Scientist: The target is the growth inhibitor PemK, from Bacteroidota.
Target sequence: MRGKIVLVPFPFEDFSTRKVRPALCLSEPIGKFEHVIVAFISSKISDQLEETELELNPMDNLWQKTGLITKSILKLHKMVALPKNLILRELGMFPQDKKHELDHKIKEIFGLK
Starting antibody Fv, with heavy (HC) and light (LC) chains each numbered sequentially: VH: EVQLQQSGPELVQPGASVKISCKTSGYTFTDNIMHWVKQSHGKSLEWIGGIEPSNGETSYKQSFKDKATLTVDKSSSTAYMELNSLTSEDSAVYYCATERWDYWGQGTLVTVSA VL: DILLTQSPAILSVSPGERVSFSCRASQSVDYDFHWFQQRINGSPRLLIEYIPFRKSGIPSRFSGSGSGTDFTLTINSVESEDIADYYCQQTNGLPLTFGSGTKLEIK

Predicted complex (target, then binder):
Amino acid sequence: MRGKIVLVPFPFEDFSTRKVRPALCLSEPIGKFEHVIVAFISSKISDQLEETELELNPMDNLWQKTGLITKSILKLHKMVALPKNLILRELGMFPQDKKHELDHKIKEIFGLK
Amino acid sequence: EVQLQQSGPELVQPGASVKISCKTSGYTFTDNIMHWVKQSHGKSLEWIGGIEPSNGETSYKQSFKDKATLTVDKSSSTAYMELNSLTSEDSAVYYCATERWDYWGQGTLVTVSA
Amino acid sequence: DILLTQSPAILSVSPGERVSFSCRASQSVDYDFHWFQQRINGSPRLLIEYIPFRKSGIPSRFSGSGSGTDFTLTINSVESEDIADYYCQQTNGLPLTFGSGTKLEIK
């Protein structure tokens, strides 16, 4: 699961609207209930990226591996744990050439060395 | 196999009411929102509303709030839509559909005669 | 309400040709966009669920593309069984809405 970009339900919305959003899996399934920690990916582009955000751009070398349809922002400060069975489908993989940047930002968020 | 079997065609007079049924099988009825859709002859599809069978909660398009009433019978895995105060503008085919839109009933033709 | 505008109203193509259906949303609908086929006397059939994903069992000649407000359904090589009306749908906001449809005819 870790490193997969997946499509998940947007939690706790109106029951008659089934919105979905992409998310990055940050963990393997955890415990008997198989929760996966994910960070949401947004297509809403802002003028400035927060330190907890990472851009995924169609011009990136490994863009095709992500399965994303448009320029997007990974929001590492928007993490949740959700049951694996709520994942609707797998879109692709987080681009490996950005892994160092991802790891650095996660360490910063949690104050790890 | 998932199946949604709707009740048969209705020919009704203006001002009457009709109750359309959608009997389901092949999936867990209580886990799936049921949608209802109107299709007037030669026109597009129009979402009427949806119902959560587990608790009976409903959501309606505003224009149908006073026209349609959605209910369920969990024991028979059947969804219902009642249309009241019928006019010629209500003449259409009405569909039930599952939460993810992957299964639809065969449609129920309602004709409101002048 | 989110308006979905489909164009053209009618497409007429020869068997084996590539055809594309256009649908424009009045505001961004993100991934919450779907395509349906409706054959004469039939119920709608889901082709593309949450753009661009093709539903299981749908022939590979069908594909969905686009993002934001501009979406396309493509049939790579039209077959006679593809004669139908095609509808787009959004589920990003209430009320849920459908496009007015595009009729596909085979010459």

Colleague: All structures and binding outcomes here are model predictions, with nothing measured in an assay.

Scientist: Is binding impaired by HC R100Q + LC L94D?

Colleague: No, predicted binding is preserved, and the baseline stays. In CDR-H3, glutamine removes a positive charge near the target's R89. In CDR-L3, aspartate replaces a leucine resting against the target's D14 and S16, and puts a negative charge beside D14. Relieving one repulsion may offset creating another.

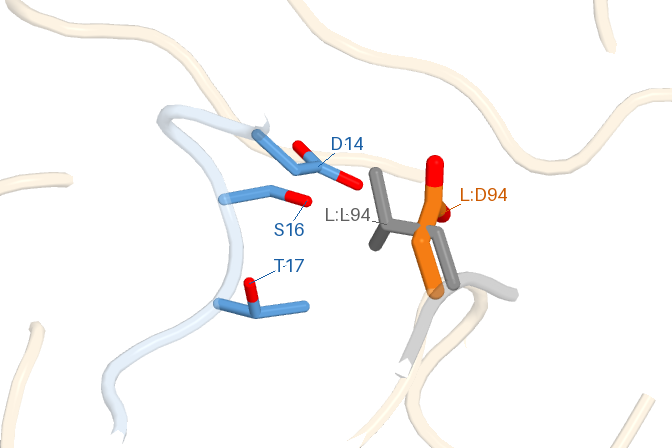
LC L94D near target D14, S16 and T17, with the old side chain gray, the new one orange and target residues blue. Dashes in these pictures mark polar contacts in a single prediction; a bond that most other predictions lack is treated as absent in the text.

Scientist: Claim: the LC G93V mutant binds better than the baseline. Agree or disagree?

Colleague: Disagree; it is predicted to bind worse and is dropped. This CDR-L3 glycine only grazes the target's T17, and the model cannot place the mutant reliably. A branched side chain may restrict the loop's backbone, but no contacts confirm that.

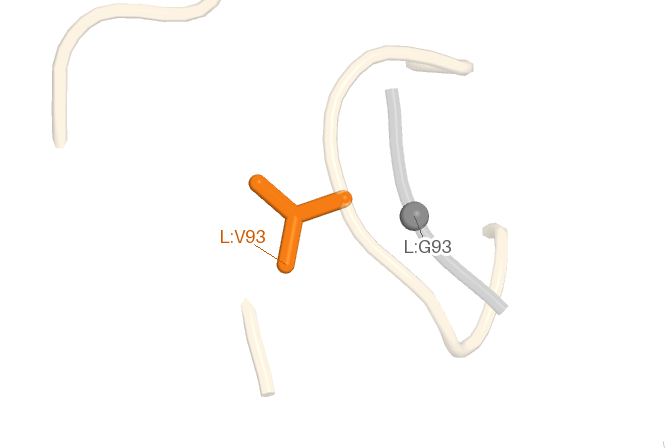
LC G93V, with no target residue close enough to be drawn.

Scientist: Tell me plainly whether HC S59N + LC N92G + LC L94F helps or harms.

Colleague: It harms predicted binding, so we leave it. HC S59, in CDR-H2, lies against the target's F15 and hydrogen-bonds to S16. LC N92 bonds through its backbone to the target's K19, and LC L94 touches D14 and S16. The mutant's pose is too uncertain to show which edit disturbs this stretch.

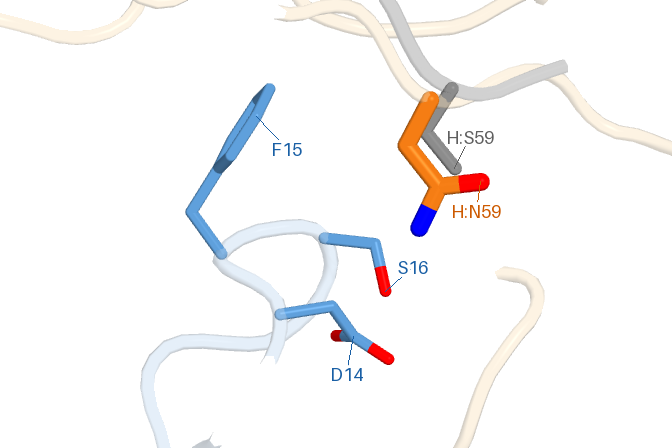
HC S59N beside target D14, F15 and S16.

Scientist: Does LC Y50T + LC N92L give the target a stronger partner?

Colleague: No, a weaker one in the prediction, and it is discarded. LC Y50, in CDR-L2, covers the target's L7, V20 and L88 and hydrogen-bonds to the R18 backbone. Threonine is probably too short to span that hydrophobic patch. However, there is no dependable pose, and the leucine at LC 92 could share the blame.

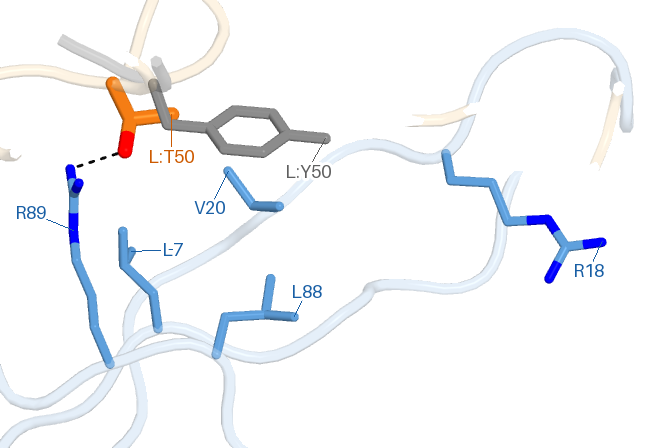
LC Y50T with target L7, R18, V20, L88 and R89.

Scientist: Is binding impaired by LC L96W?

Colleague: Yes, the model predicts it is, so leucine stays. It sits in CDR-L3, just brushing the target's S16 and T17. Tryptophan may be too bulky there, though the modelled complex is too uncertain to show a clash.

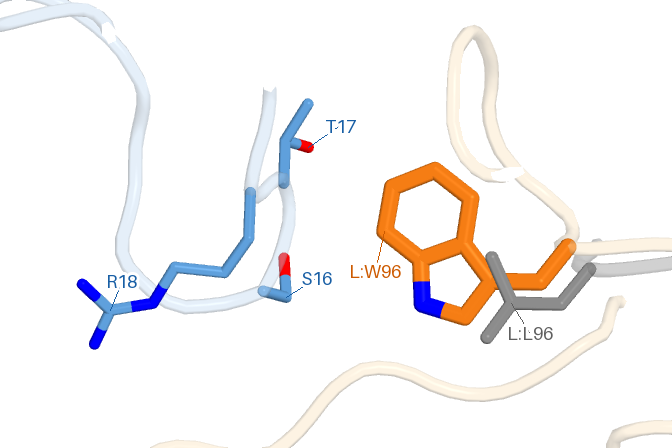
LC L96W near target S16, T17 and R18.

Scientist: Claim: LC N92D makes a better binder. Agree?

Colleague: Agree, it is predicted to bind better and becomes the baseline. Aspartate keeps the backbone hydrogen bond to the target's K19 and adds salt bridges to R21 and K44. It has nearly asparagine's shape, so the charge probably explains the gain. That comes despite LC Y31 leaving the target's L7 and LC Y50 losing its bond to R18.

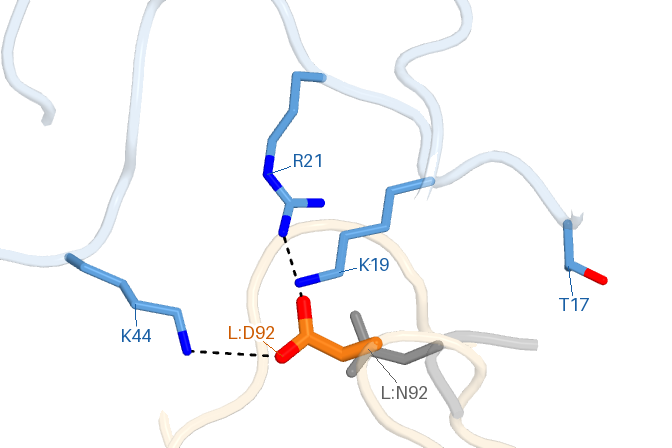
LC N92D with target T17, K19, R21 and K44.

Scientist: Does LC P52R help or harm?

Colleague: It helps predicted binding and is carried forward. The CDR-L2 proline leans on the target's I69, whereas arginine reaches the backbone of G67 and L91, plausibly donating hydrogen bonds to their carbonyls. LC Y31 also settles against the target's L7 and L91, and LC E49 against R89, although LC D92 loses its bridge to K44.

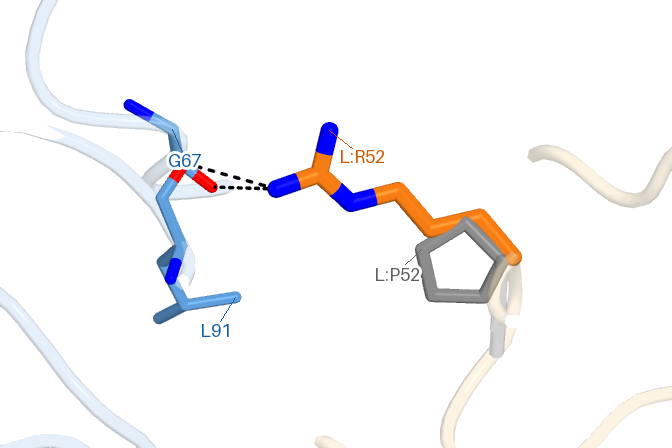
LC P52R with target G67 and L91, the old binder laid onto the new pose.

Scientist: Could you check whether LC Y50I makes a stronger partner than that baseline?

Colleague: It makes a weaker one, by the prediction, so tyrosine stays. Isoleucine still meets the target's L7 and V20 but misses L88. Nearby, LC E49 loses its close fit against the target's R89, and LC R54 its backbone bond to that residue. Hydrophobicity alone seems insufficient without the ring's reach.

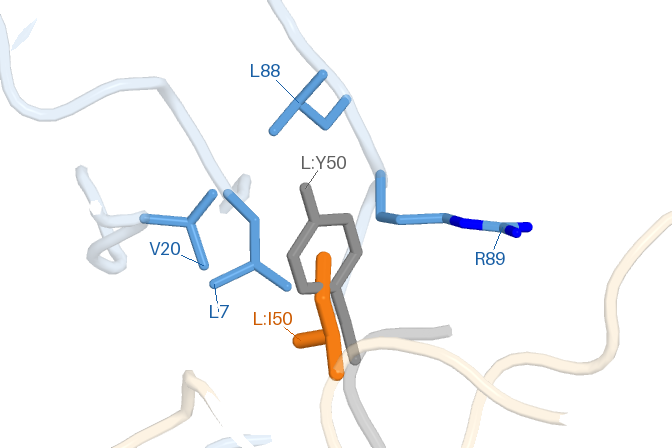
LC Y50I with target L7, V20, L88 and R89.

Scientist: Is binding impaired by HC E57I + LC Y50Q + LC D92Y?

Colleague: Yes, modelled binding suffers, and none is kept. HC 57, in CDR-H2, skims the target's F15 either way. LC Q50 gains a hydrogen bond to the target's R89 but gives up L88. LC Y92 lies against the target's K19 and forfeits the R21 salt bridge. Either light-chain edit could be responsible.

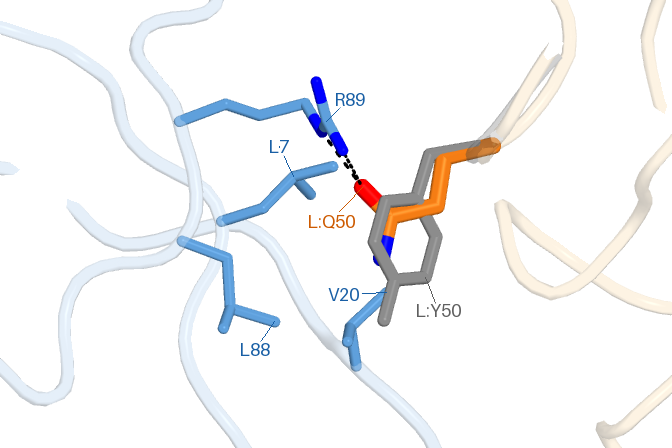
LC Y50Q with target L7, V20, L88 and R89.

Scientist: Claim: LC D30V + LC D92V beats the baseline. Agree?

Colleague: Disagree; it is expected to bind worse and is set aside. Both aspartates form salt bridges with the target's R21, and LC D30, in CDR-L1, also hydrogen-bonds to S43. Instead, LC V30 touches the target's I69 and LC V92 makes a backbone bond to K19. These apparently cannot repay the lost charge pairing.

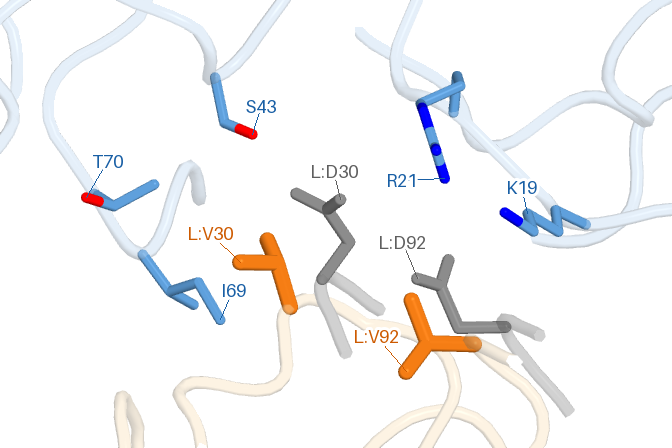
LC D30V + LC D92V with target K19, R21, S43, I69 and T70.

Scientist: Plainly, does HC E99D + HC R100D + LC L94M help or harm?

Colleague: Neither, really: predicted binding is about equal, and the baseline stands. In CDR-H3, shortening HC E99 loses its salt bridge to the target's R18, and HC D100 gives up a faint touch on L88. LC M94 meets the target's D14 as leucine does. The R18 bridge may be dispensable, unless another edit compensates.

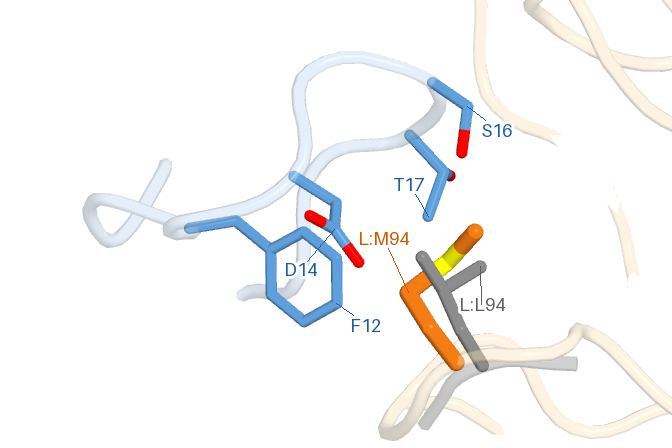
LC L94M with target F12, D14, S16 and T17.

Scientist: Does HC R100M + LC E49S + LC D92N give a stronger partner?

Colleague: No, a weaker one as computed, so it goes no further. HC M100 gains contact with the target's L88, but framework residue LC 49 trades its salt bridge with R89 for a hydrogen bond. LC D30, D32 and position 92 all lose their bridges to the target's R21. The removed negative charges are the likely cost, though their shares are unclear.

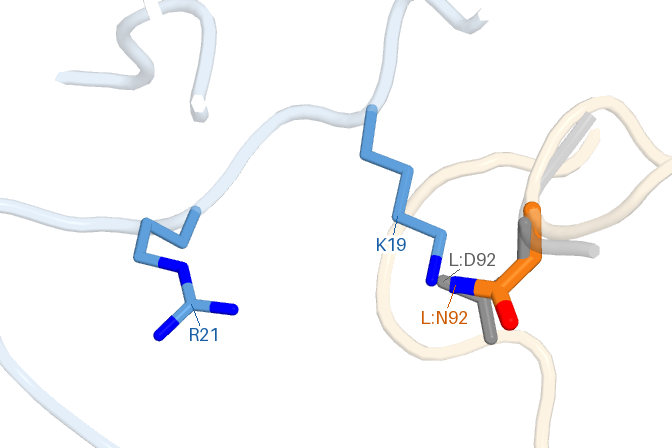
LC D92N with target K19 and R21.

Scientist: Is binding impaired by LC E49Y alone?

Colleague: Yes, it is predicted to weaken, and glutamate stays. Tyrosine hydrogen-bonds to the target's R89, but the salt bridge goes, as does the backbone bond from LC R54. Together with the serine mutant, this suggests R89 prefers a charged partner to a neutral hydroxyl.

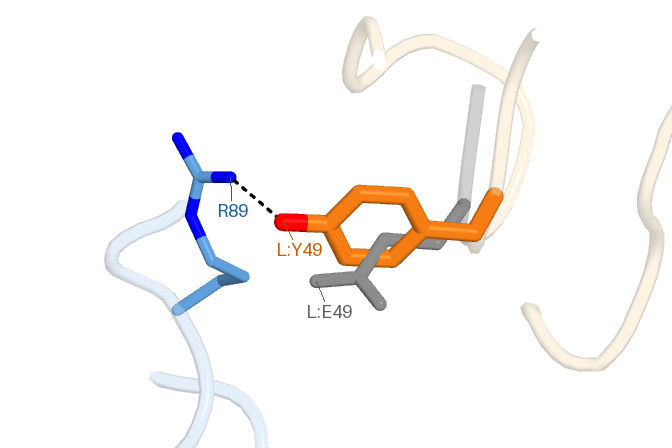
LC E49Y beside target R89.

Scientist: Claim: LC I51S + LC D92W is the better binder. Agree?

Colleague: Disagree; it is predicted to bind far worse and is rejected. In CDR-L2, serine loses isoleucine's contact with the target's I69. Tryptophan lies against the target's K19, while the R21 salt bridges from LC 30, 32 and 92 disappear. Losing hydrophobic contact and charge pairing together may explain the large drop.

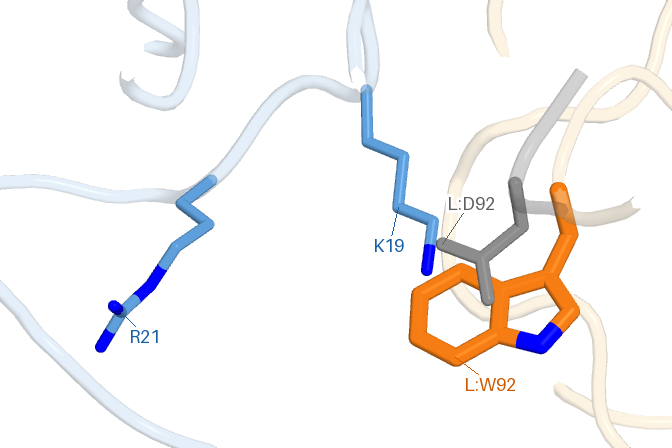
LC D92W with target K19 and R21.

Scientist: Does HC E52Q + LC K55L + LC L94T help or harm?

Colleague: It helps in the prediction, and all three join the baseline. In CDR-L2, leucine removes a positive charge near the target's R89. LC T94 hydrogen-bonds to the target's D14, which leucine could only touch, and LC L96 closes up to T17. HC 52, in CDR-H2, grazes the target's F15 before and after. The light-chain edits both make chemical sense, but neither is isolated.

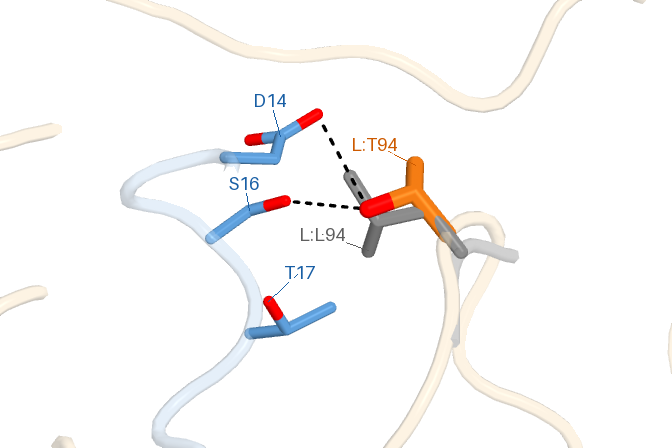
LC L94T with target D14, S16 and T17.

Scientist: Does LC T91W + LC G93S give the target a stronger partner?

Colleague: Yes, a stronger one by prediction, and both are kept. In CDR-L3, LC T91 only skirts the target's T17, R18 and K19, whereas tryptophan reaches F15. LC S93 holds no lasting contact. HC E57 gains hydrogen bonding to the target's S16 and HC R100 meets L88, while LC D30 lets go of R21. The aromatic contact is a plausible cause, but the edits come together.

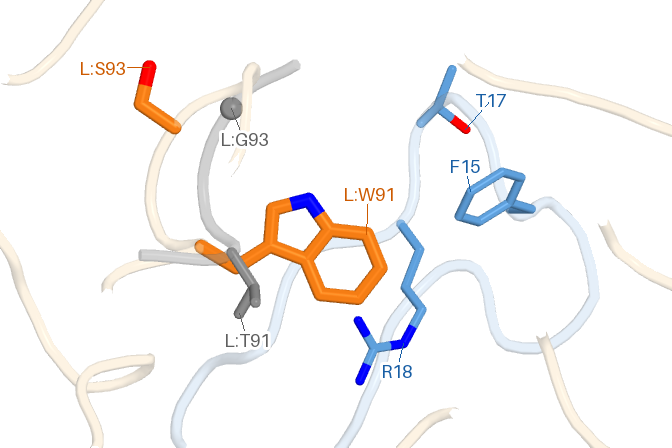
LC T91W + LC G93S with target F15, T17 and R18.

Scientist: Which design is best overall?

Colleague: That last mutant, with a confidently modelled interface and far better predicted binding than the start. It carries HC E52Q + LC P52R + LC K55L + LC T91W + LC N92D + LC G93S + LC L94T.
Its sequence: VH: EVQLQQSGPELVQPGASVKISCKTSGYTFTDNIMHWVKQSHGKSLEWIGGIQPSNGETSYKQSFKDKATLTVDKSSSTAYMELNSLTSEDSAVYYCATERWDYWGQGTLVTVSA VL: DILLTQSPAILSVSPGERVSFSCRASQSVDYDFHWFQQRINGSPRLLIEYIRFRLSGIPSRFSGSGSGTDFTLTINSVESEDIADYYCQQWDSTPLTFGSGTKLEIK

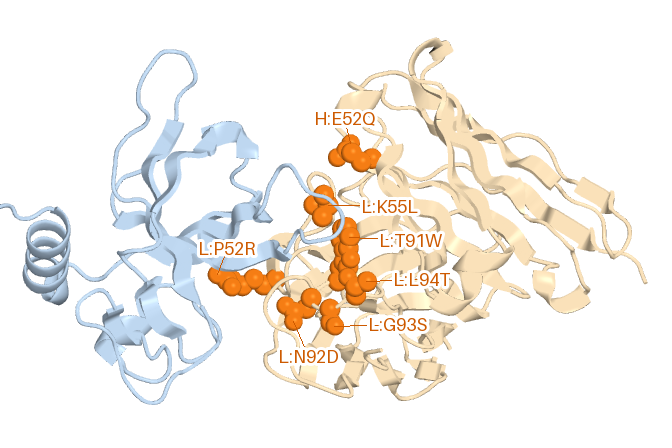
The final complex, with the target pale blue, the binder pale orange and side chains that differ from the start as orange spheres.

Scientist: What does this target want from a binder?

Colleague: The predictions favor broad hydrophobic cover. LC Y50 spans the target's L7, V20 and L88, and every mutant replacing it fares worse. LC Y31 covers the target's L7, P22, I69 and L91, with LC I51 also against I69. The target's F15 is surrounded by LC W91 and HC I33, E57 and S59.

Around that, they favor glutamate at LC 49 for the target's R89, and arginine at LC 52 to reach the backbone at L91. They also favor aspartates at LC 30 and 92, near the target's basic residues, although the final model no longer shows their R21 salt bridges. Leucine at LC 55 and threonine at LC 94 are supported only as part of a group.

They argue against neutralizing LC 49 or 92, shrinking LC 50, and placing valine at LC 93 or tryptophan at LC 96.